# Fitting a minibinder to a DUF3293 protein

The target, a DUF3293 domain-containing protein from Xanthomonadaceae: MNDQHSIDDARLITLLHAYLAARYRWQSRSDWHDVVIGLPTPGLDLRYPDASSYGLLSAWNPQSDVRAPTENRRADKALEAELAATGLPCIPAFASAADRSWREPSWIVFGMQVEAFDALARRFGQLGTLWWRRESPVRLRMDARRPEGLEGDSDVDWLR

The starting 75-residue binder: SEVIAAFRRLLRELEGARDADEAYMLYLRFRHRLRRAGLLSDEDEDEMYDLFNEFMKERFPGSYIDYDDLLRRRQ

The predicted pose of the binder on its target:
Amino acid sequence: MNDQHSIDDARLITLLHAYLAARYRWQSRSDWHDVVIGLPTPGLDLRYPDASSYGLLSAWNPQSDVRAPTENRRADKALEAELAATGLPCIPAFASAADRSWREPSWIVFGMQVEAFDALARRFGQLGTLWWRRESPVRLRMDARRPEGLEGDSDVDWLR
Amino acid sequence: SEVIAAFRRLLRELEGARDADEAYMLYLRFRHRLRRAGLLSDEDEDEMYDLFNEFMKERFPGSYIDYDDLLRRRQ
């Protein structure tokens, strides 16, 4: 096996663990709610009874490559505009590192079909996103092939 | 601009935020409302970010990382 596959795999495993460890949060008035991979989101289900599904994605730092804040703000604005154009409801959220060393803005969109959601995320270069049906556990979606030798995770979907 | 004046008023309210997460979400909501209303130019949004970033570094230094500092370290 050549070295470029090993380097890509090590980065994917690092990012996978970071996404699994990240905190994904949103707020209804003064009540905080976490979106936890592997668990349903009863706060969203209760507050949005007509939502069939949820998708959480960001436009910041495509492929988790840090870039200038101005580029991130423009991408986030573009993502928000695309979500608005769908006519589907969406709300702001954010993701943060487990140690709270950084935060990035995110969006939760309601009722988007998973194929359209994945296409949107790919256009914004996003490696990891969350998507789940109401009352069902949150799933992490990785727009990559699962590294050889990595055990499967029942909460993770590898899309390539 | 009037947007920046309104945002500076928001920052005074953010002094009372319980933690960095609450301040961050309030910032995101304010930005979302302005974008939805068509009232937020790119120039104003950039200035809002700079003001917010300076506020957060002062108010929550142990629980907020300046993205410009992070980027500088990575070049």

The site spans target strands carrying R25, W32, F94 and R103, a helix running from P69 to E80, and nearby loops. Binder helix 2 lies across the strands, helix 3 faces the target helix, and helix 4 reaches the loop around V66.

Every structure and binding change here is computed, not measured. Each candidate is compared with the reference, the best design so far. Substitutions are always in the binder.

## Helix 2 and the target's strands

Q: Binder D21 forms salt bridges with target R25 and R103, while Y67 rests on target W60, N61 and V66. In the model, do D21→L and Y67→T tighten or loosen the complex?

A: They loosen it greatly, leaving no reliable pose. Leucine cannot pair with arginine and threonine has less reach than tyrosine, so either could contribute.

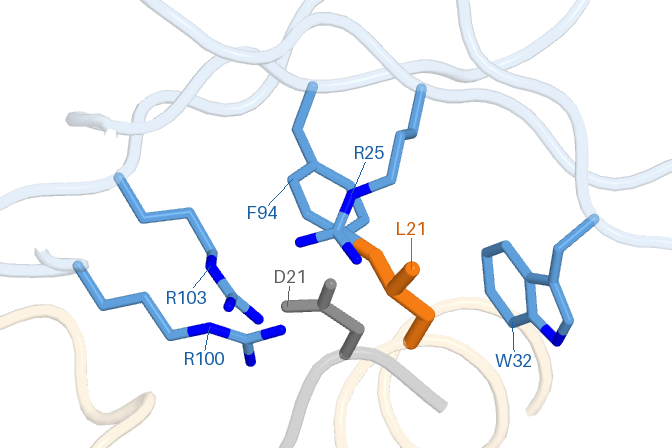
D21→L among target R25, F94 and R103, with the old side chain gray, the new one orange and target residues blue. In every panel, a dashed line is a polar contact in that particular model; the text counts only contacts that most of the models share.

Q: Binder D21 also sits against target W32 and F94, and I65 touches target S101. How would you characterise the predicted effect of D21→R with I65→F?

A: Very unfavourable, with no trustworthy placement. Arginine probably repels the target's arginines, though the bulkier F65 may matter too.

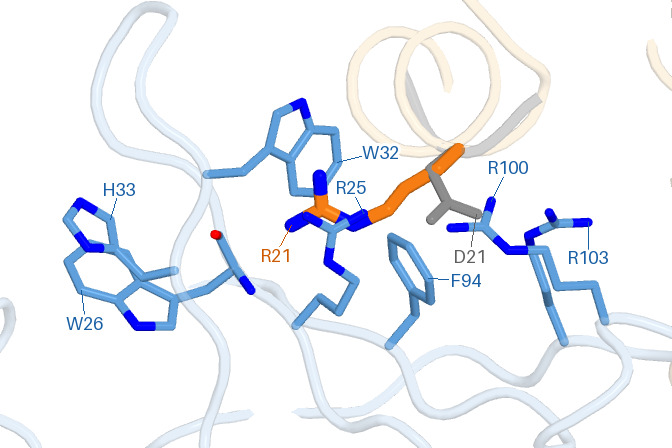
D21→R, laid onto the earlier pose, near target R25, W32 and R103.

Q: Binder E22 grazes target W32, and E45 grazes target R73 and K77. Is the candidate with E22→M and E45→H predicted to bind worse than the reference?

A: Yes, far worse. M22 settles against W32 and H45 against R73, so the contacts offer little explanation. Removing acids near a positive surface may be the cost.

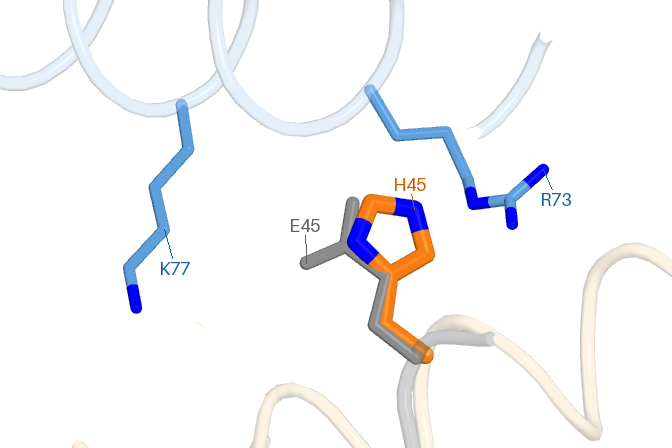
E45→H beside target R73 and K77.

Q: Binder L28 lies on target F94 and P105, and Y67 on the W60 loop. If we swap in L28→R and Y67→M, does the modelled binder hold on differently?

A: Yes, it loses much of its hold. The pose shifts, R28 hydrogen-bonds to the backbone of target A93 and S106, and M67 only brushes W60. A charge probably suits this nonpolar patch poorly.

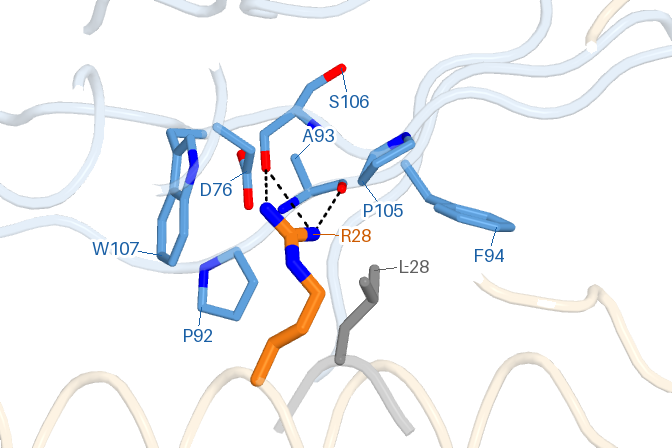
L28→R near target A93, F94, P105 and S106.

Q: Binder D21 pairs with target R25 and R103, while E45 hardly reaches the target helix. What's the predicted verdict on D21→K with E45→I?

A: Much weaker binding, without a dependable pose. Both substitutions make the binder more positive, plausibly a poor match for so many arginines.

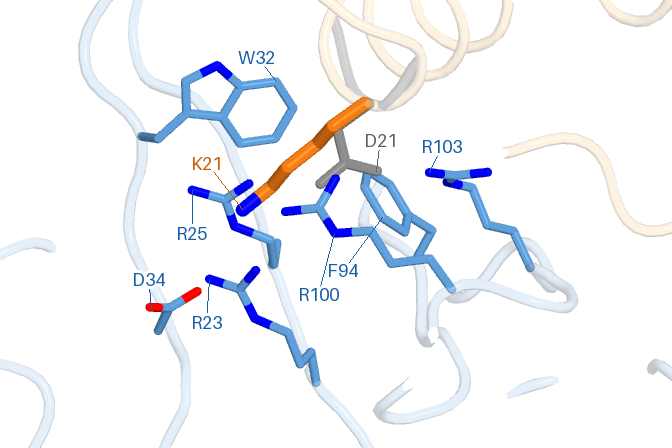
D21→K, laid onto the earlier pose, near target R25, R100 and R103.

Q: Binder D21 bridges target R25 and R103, and L71 covers target V66, R67 and A68. A basic question: what do D21→S and L71→T do to predicted affinity?

A: They reduce it sharply. S21 hydrogen-bonds to R25 but makes no salt bridge, and T71 just skims V66. Lost charge pairing and lost packing could both count.

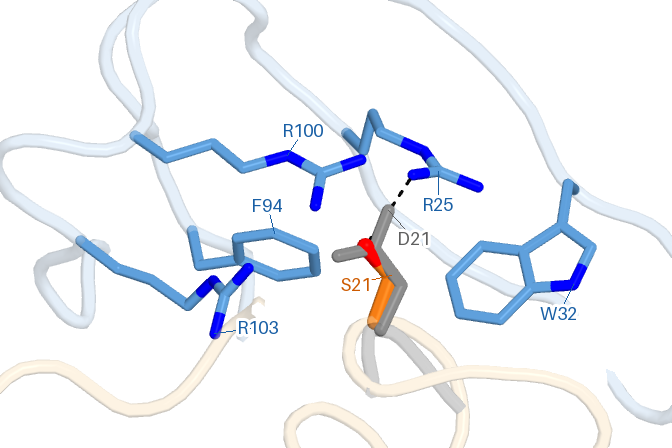
D21→S near target R25, W32 and R103.

## Helix 3 and the edges of the site

Q: Binder D46 forms salt bridges with target R73 and R74, and Y49 leans on target P69 and R73. Do D46→N and Y49→S tighten or loosen the modelled complex?

A: They loosen it considerably. Both new residues hydrogen-bond to R73, which probably cannot replace the aspartate's charge pairing.

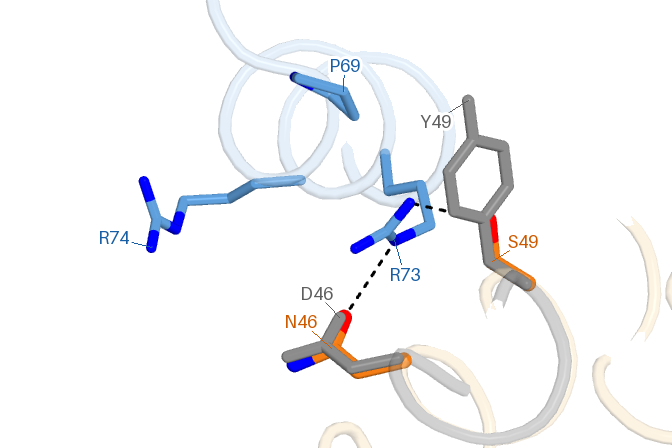
Y49→S and D46→N beside target P69, R73 and R74.

Q: Binder D21 pairs with target R25 and R103, while R36 scarcely meets target E80. What is the computed effect of D21→S with R36→Q?

A: Unfavourable: binding suffers. Q36 remains marginal, and S21 again trades salt bridges for a hydrogen bond. That trade is the likelier cause.

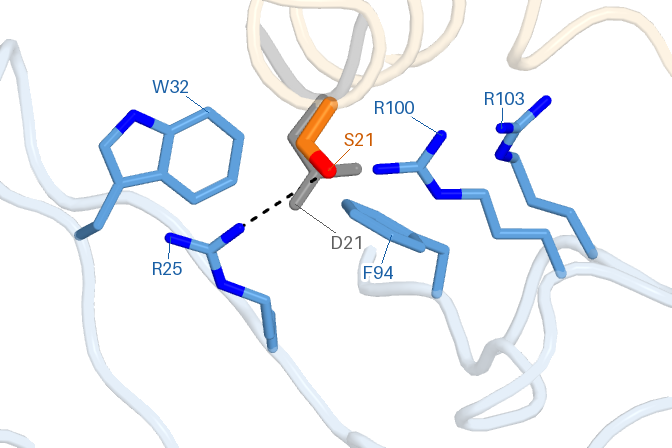
D21→S among target R25, F94, R100 and R103.

Q: Binder R29 hydrogen-bonds to target Q27, and L71 covers the V66 loop. Is the candidate with R29→Q and L71→Y a worse binder in the model?

A: No, it is about equivalent, and the reference stays. Q29 loses the hydrogen bonds, and Y71 rests on target R67. Both effects may be small, or they may cancel.

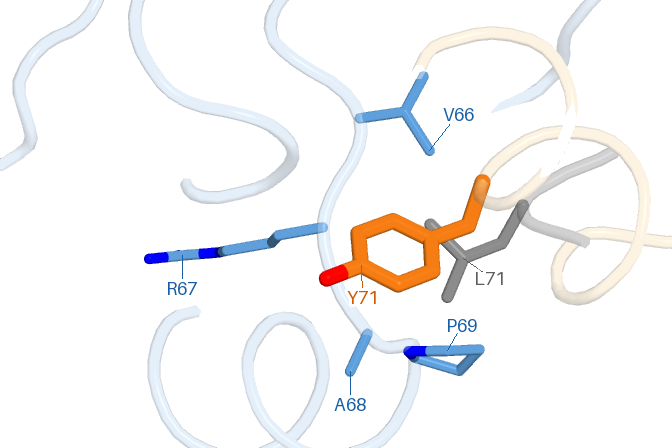
L71→Y beside target V66, R67, A68 and P69.

Q: Binder I65 touches target S101, and Y67 contacts target W60, N61 and V66. With I65→T and Y67→D swapped in, does the predicted hold change?

A: Not really, so neither is kept. T65 hydrogen-bonds to the S101 backbone, while D67 hydrogen-bonds to W60 and touches target P69. Polar contacts seem able to replace packing here.

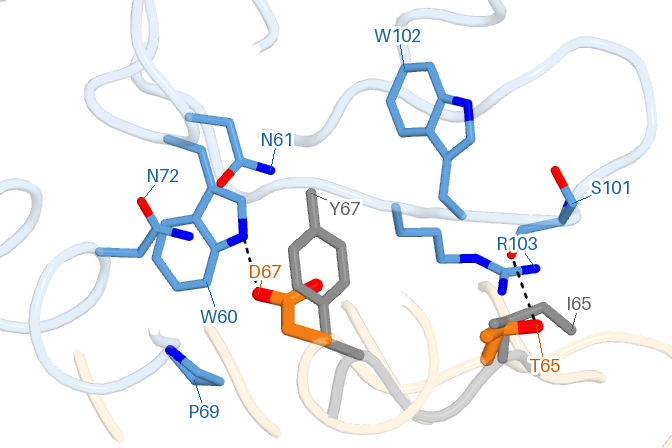
Y67→D and I65→T near target W60, P69 and S101.

## Around target F94, R73 and the V66 loop

Q: Binder Y24 sits on target F94 and R103, and L71 on target V66 through A68. What's the model's verdict on Y24→F with L71→Y?

A: Stronger binding, and this candidate becomes the reference. F24 adds target P105, and Y71 extends to target P69, which binder Y49 releases. Dropping the hydroxyl may let the ring at 24 nestle better, though the credit cannot be divided.

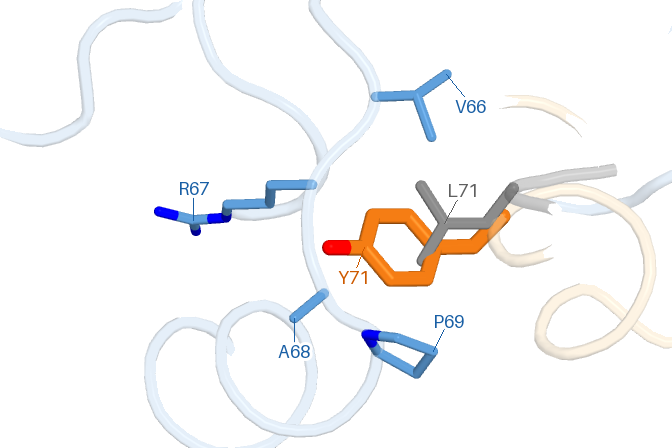
L71→Y along the target stretch from V66 to P69.

Q: Binder Y49 now rests on target R73, and Y64 brushes target S101 and R103. What do Y49→D and Y64→H do to expected affinity?

A: They cut it steeply. D49 gains a salt bridge with R73, but H64 makes no lasting contact, and binder D42 loses its bridge to target R74. The new pairing apparently cannot cover the losses.

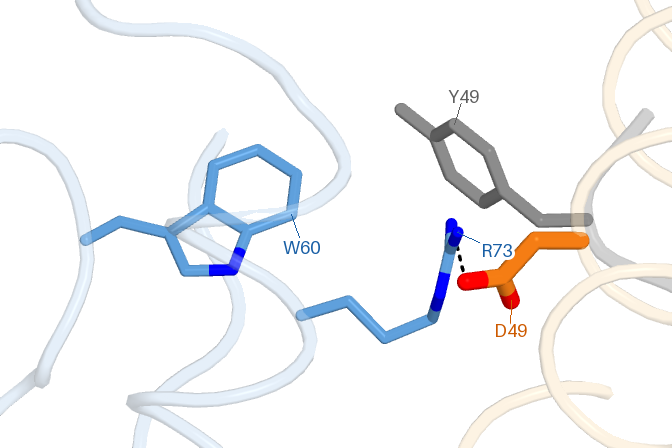
Y49→D near target W60 and R73.

Q: Binder A20 hardly touches target R103, and Y49 lies against target R73. Do A20→V and Y49→E tighten or loosen the predicted complex?

A: They loosen it. V20 meets R103 and E49 pairs with R73, so the contacts do not explain the decline.

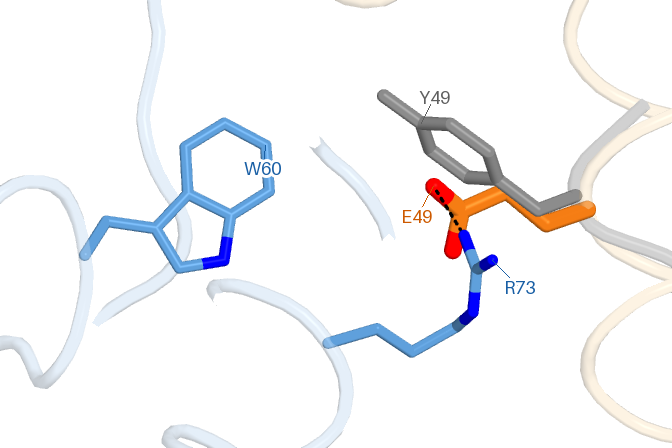
Y49→E near target W60 and R73.

Q: Binder F24 covers target F94, R103 and P105, while D42 bridges target R74 and K77. How would you describe the modelled effect of F24→L with D42→E?

A: Unfavourable. L24 misses P105, and E42 loses its salt bridges despite keeping its charge. Side-chain shape and length probably matter at these positions.

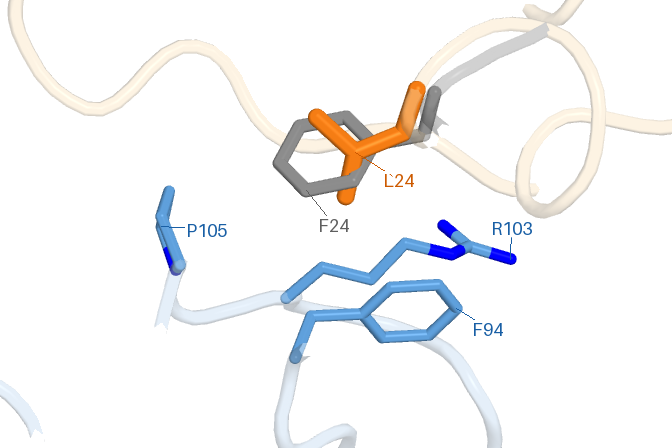
F24→L beside target F94, R103 and P105.

Q: Binder Y49 leans on target R73, and Y71 spans target V66 to P69. Is the candidate with Y49→Q and Y71→W predicted to bind worse?

A: No, it is better, and both substitutions join the reference. The new residues keep the same partners, while binder M25 gains target P92 and the backbone of binder L40 hydrogen-bonds to target K77. The broader ring may cover the loop better, but neither substitution is tested alone.

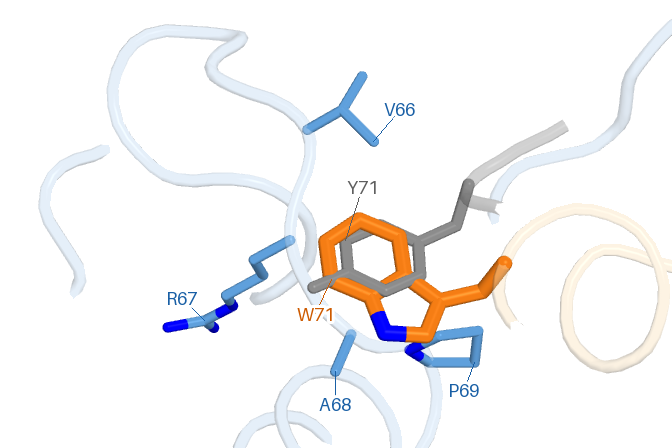
Y71→W against target V66, R67, A68 and P69.

Q: Binder F24 reaches target F94, R103 and P105, and binder R29 hydrogen-bonds to target Q27. If we swap in F24→L and R29→N, does the computed hold change?

A: Yes, it weakens greatly. N29 leaves Q27, L24 again misses P105, and binder L28 again slips off F94. Since R29→Q was tolerated earlier, losing the ring at 24 is the stronger suspect.

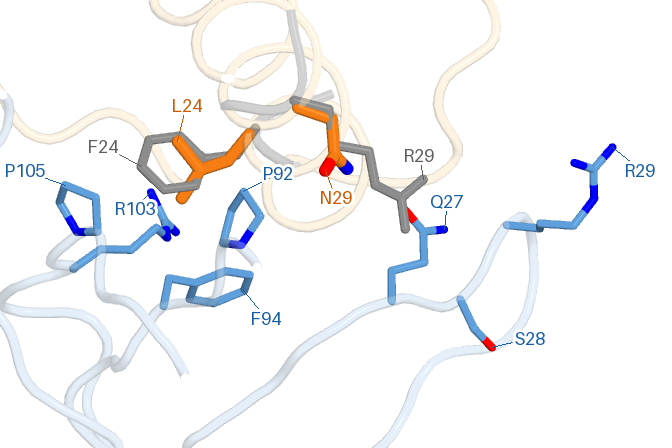
F24→L and R29→N near target Q27, P92, F94 and P105.

Q: Binder F24 lies on target F94, R103 and P105, and Q49 on target R73. What's the predicted verdict on F24→Y with Q49→Y?

A: Weaker binding. Y49 keeps R73, but Y24 loses P105, and binder D21 loses a salt bridge it had acquired with target R100. With both starting tyrosines restored, the result suggests that W71 alone does not account for the gains.

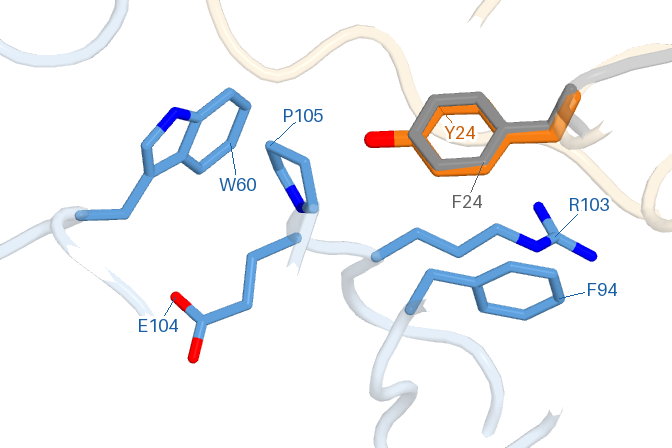
F24→Y near target F94, R103 and P105.

Q: Binder D21 pairs with target R25, R100 and R103, and Y67 rests on target W60. Another simple question: what do D21→Y and Y67→V do to predicted affinity?

A: They lower it drastically, and no credible pose emerges. A bulky, neutral ring probably fits the arginine cluster badly, although V67 may contribute.

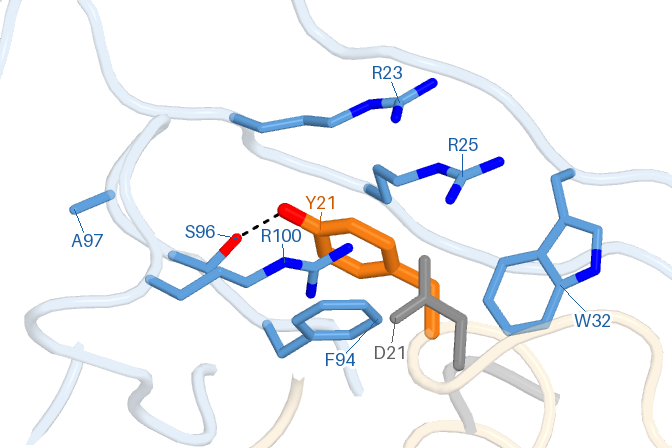
D21→Y among target R25, W32, F94 and R100.

Q: Binder R36 grazes target E80, and W71 covers target V66 to P69. In the model, do R36→Y and W71→Y tighten or loosen the complex?

A: They loosen it greatly. Y36 finds no stable partner, and Y71 misses P69. Tyrosine at 71 served an earlier reference, so position 36 may share responsibility, but the contacts leave the size of the drop unexplained.

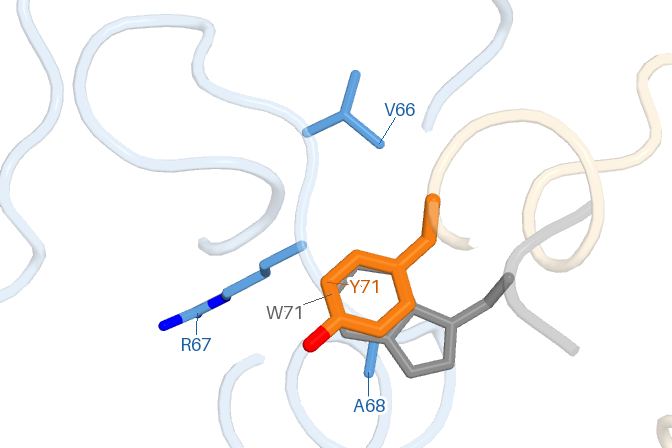
W71→Y, with the old binder laid onto the new pose, beside target V66, R67 and A68.

## The whole interface

The best design carries Y24→F, Y49→Q and L71→W. It is predicted to bind better than the start, with a confidently modelled interface.

Its sequence: SEVIAAFRRLLRELEGARDADEAFMLYLRFRHRLRRAGLLSDEDEDEMQDLFNEFMKERFPGSYIDYDDLWRRRQ

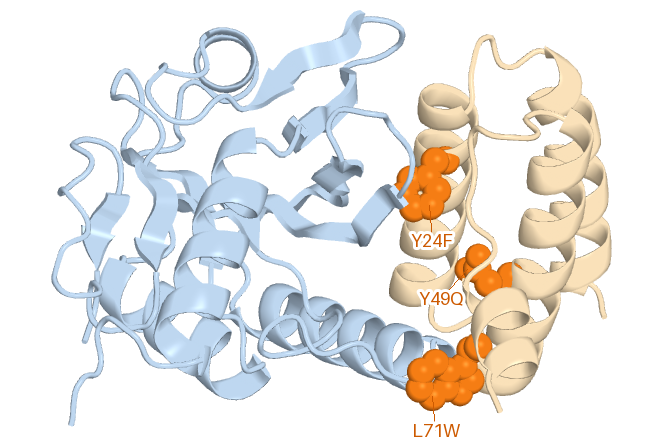
The final complex, with the target pale blue, the binder pale orange and side chains that differ from the start as orange spheres.

## What this target wants

Substitutions came in pairs, so lessons about single positions are inferences. The predictions favour aspartate at binder position 21, facing target R25, R100 and R103. Every candidate replacing it fares worse. They also favour aspartates at binder 42 and 46, facing the basic side of the target helix. Binder R31, H32 and R35 complement target D76 and E80, though they were never varied.

For packing, the models favour F24, M25 and L28 over the target's F94 patch, and a large aromatic at binder 71, tryptophan in the best design, along target V66 to P69. Neutral glutamine suits binder 49, while positions 29, 65 and 67 tolerate some polar replacements.

The predictions argue against positive or bulky residues at binder 21, arginine at 28, leucine at 24 and stripping acids from helix 3. Extra acid is no sure remedy: both candidates with one at 49 gain a salt bridge to target R73, yet both are predicted to bind worse.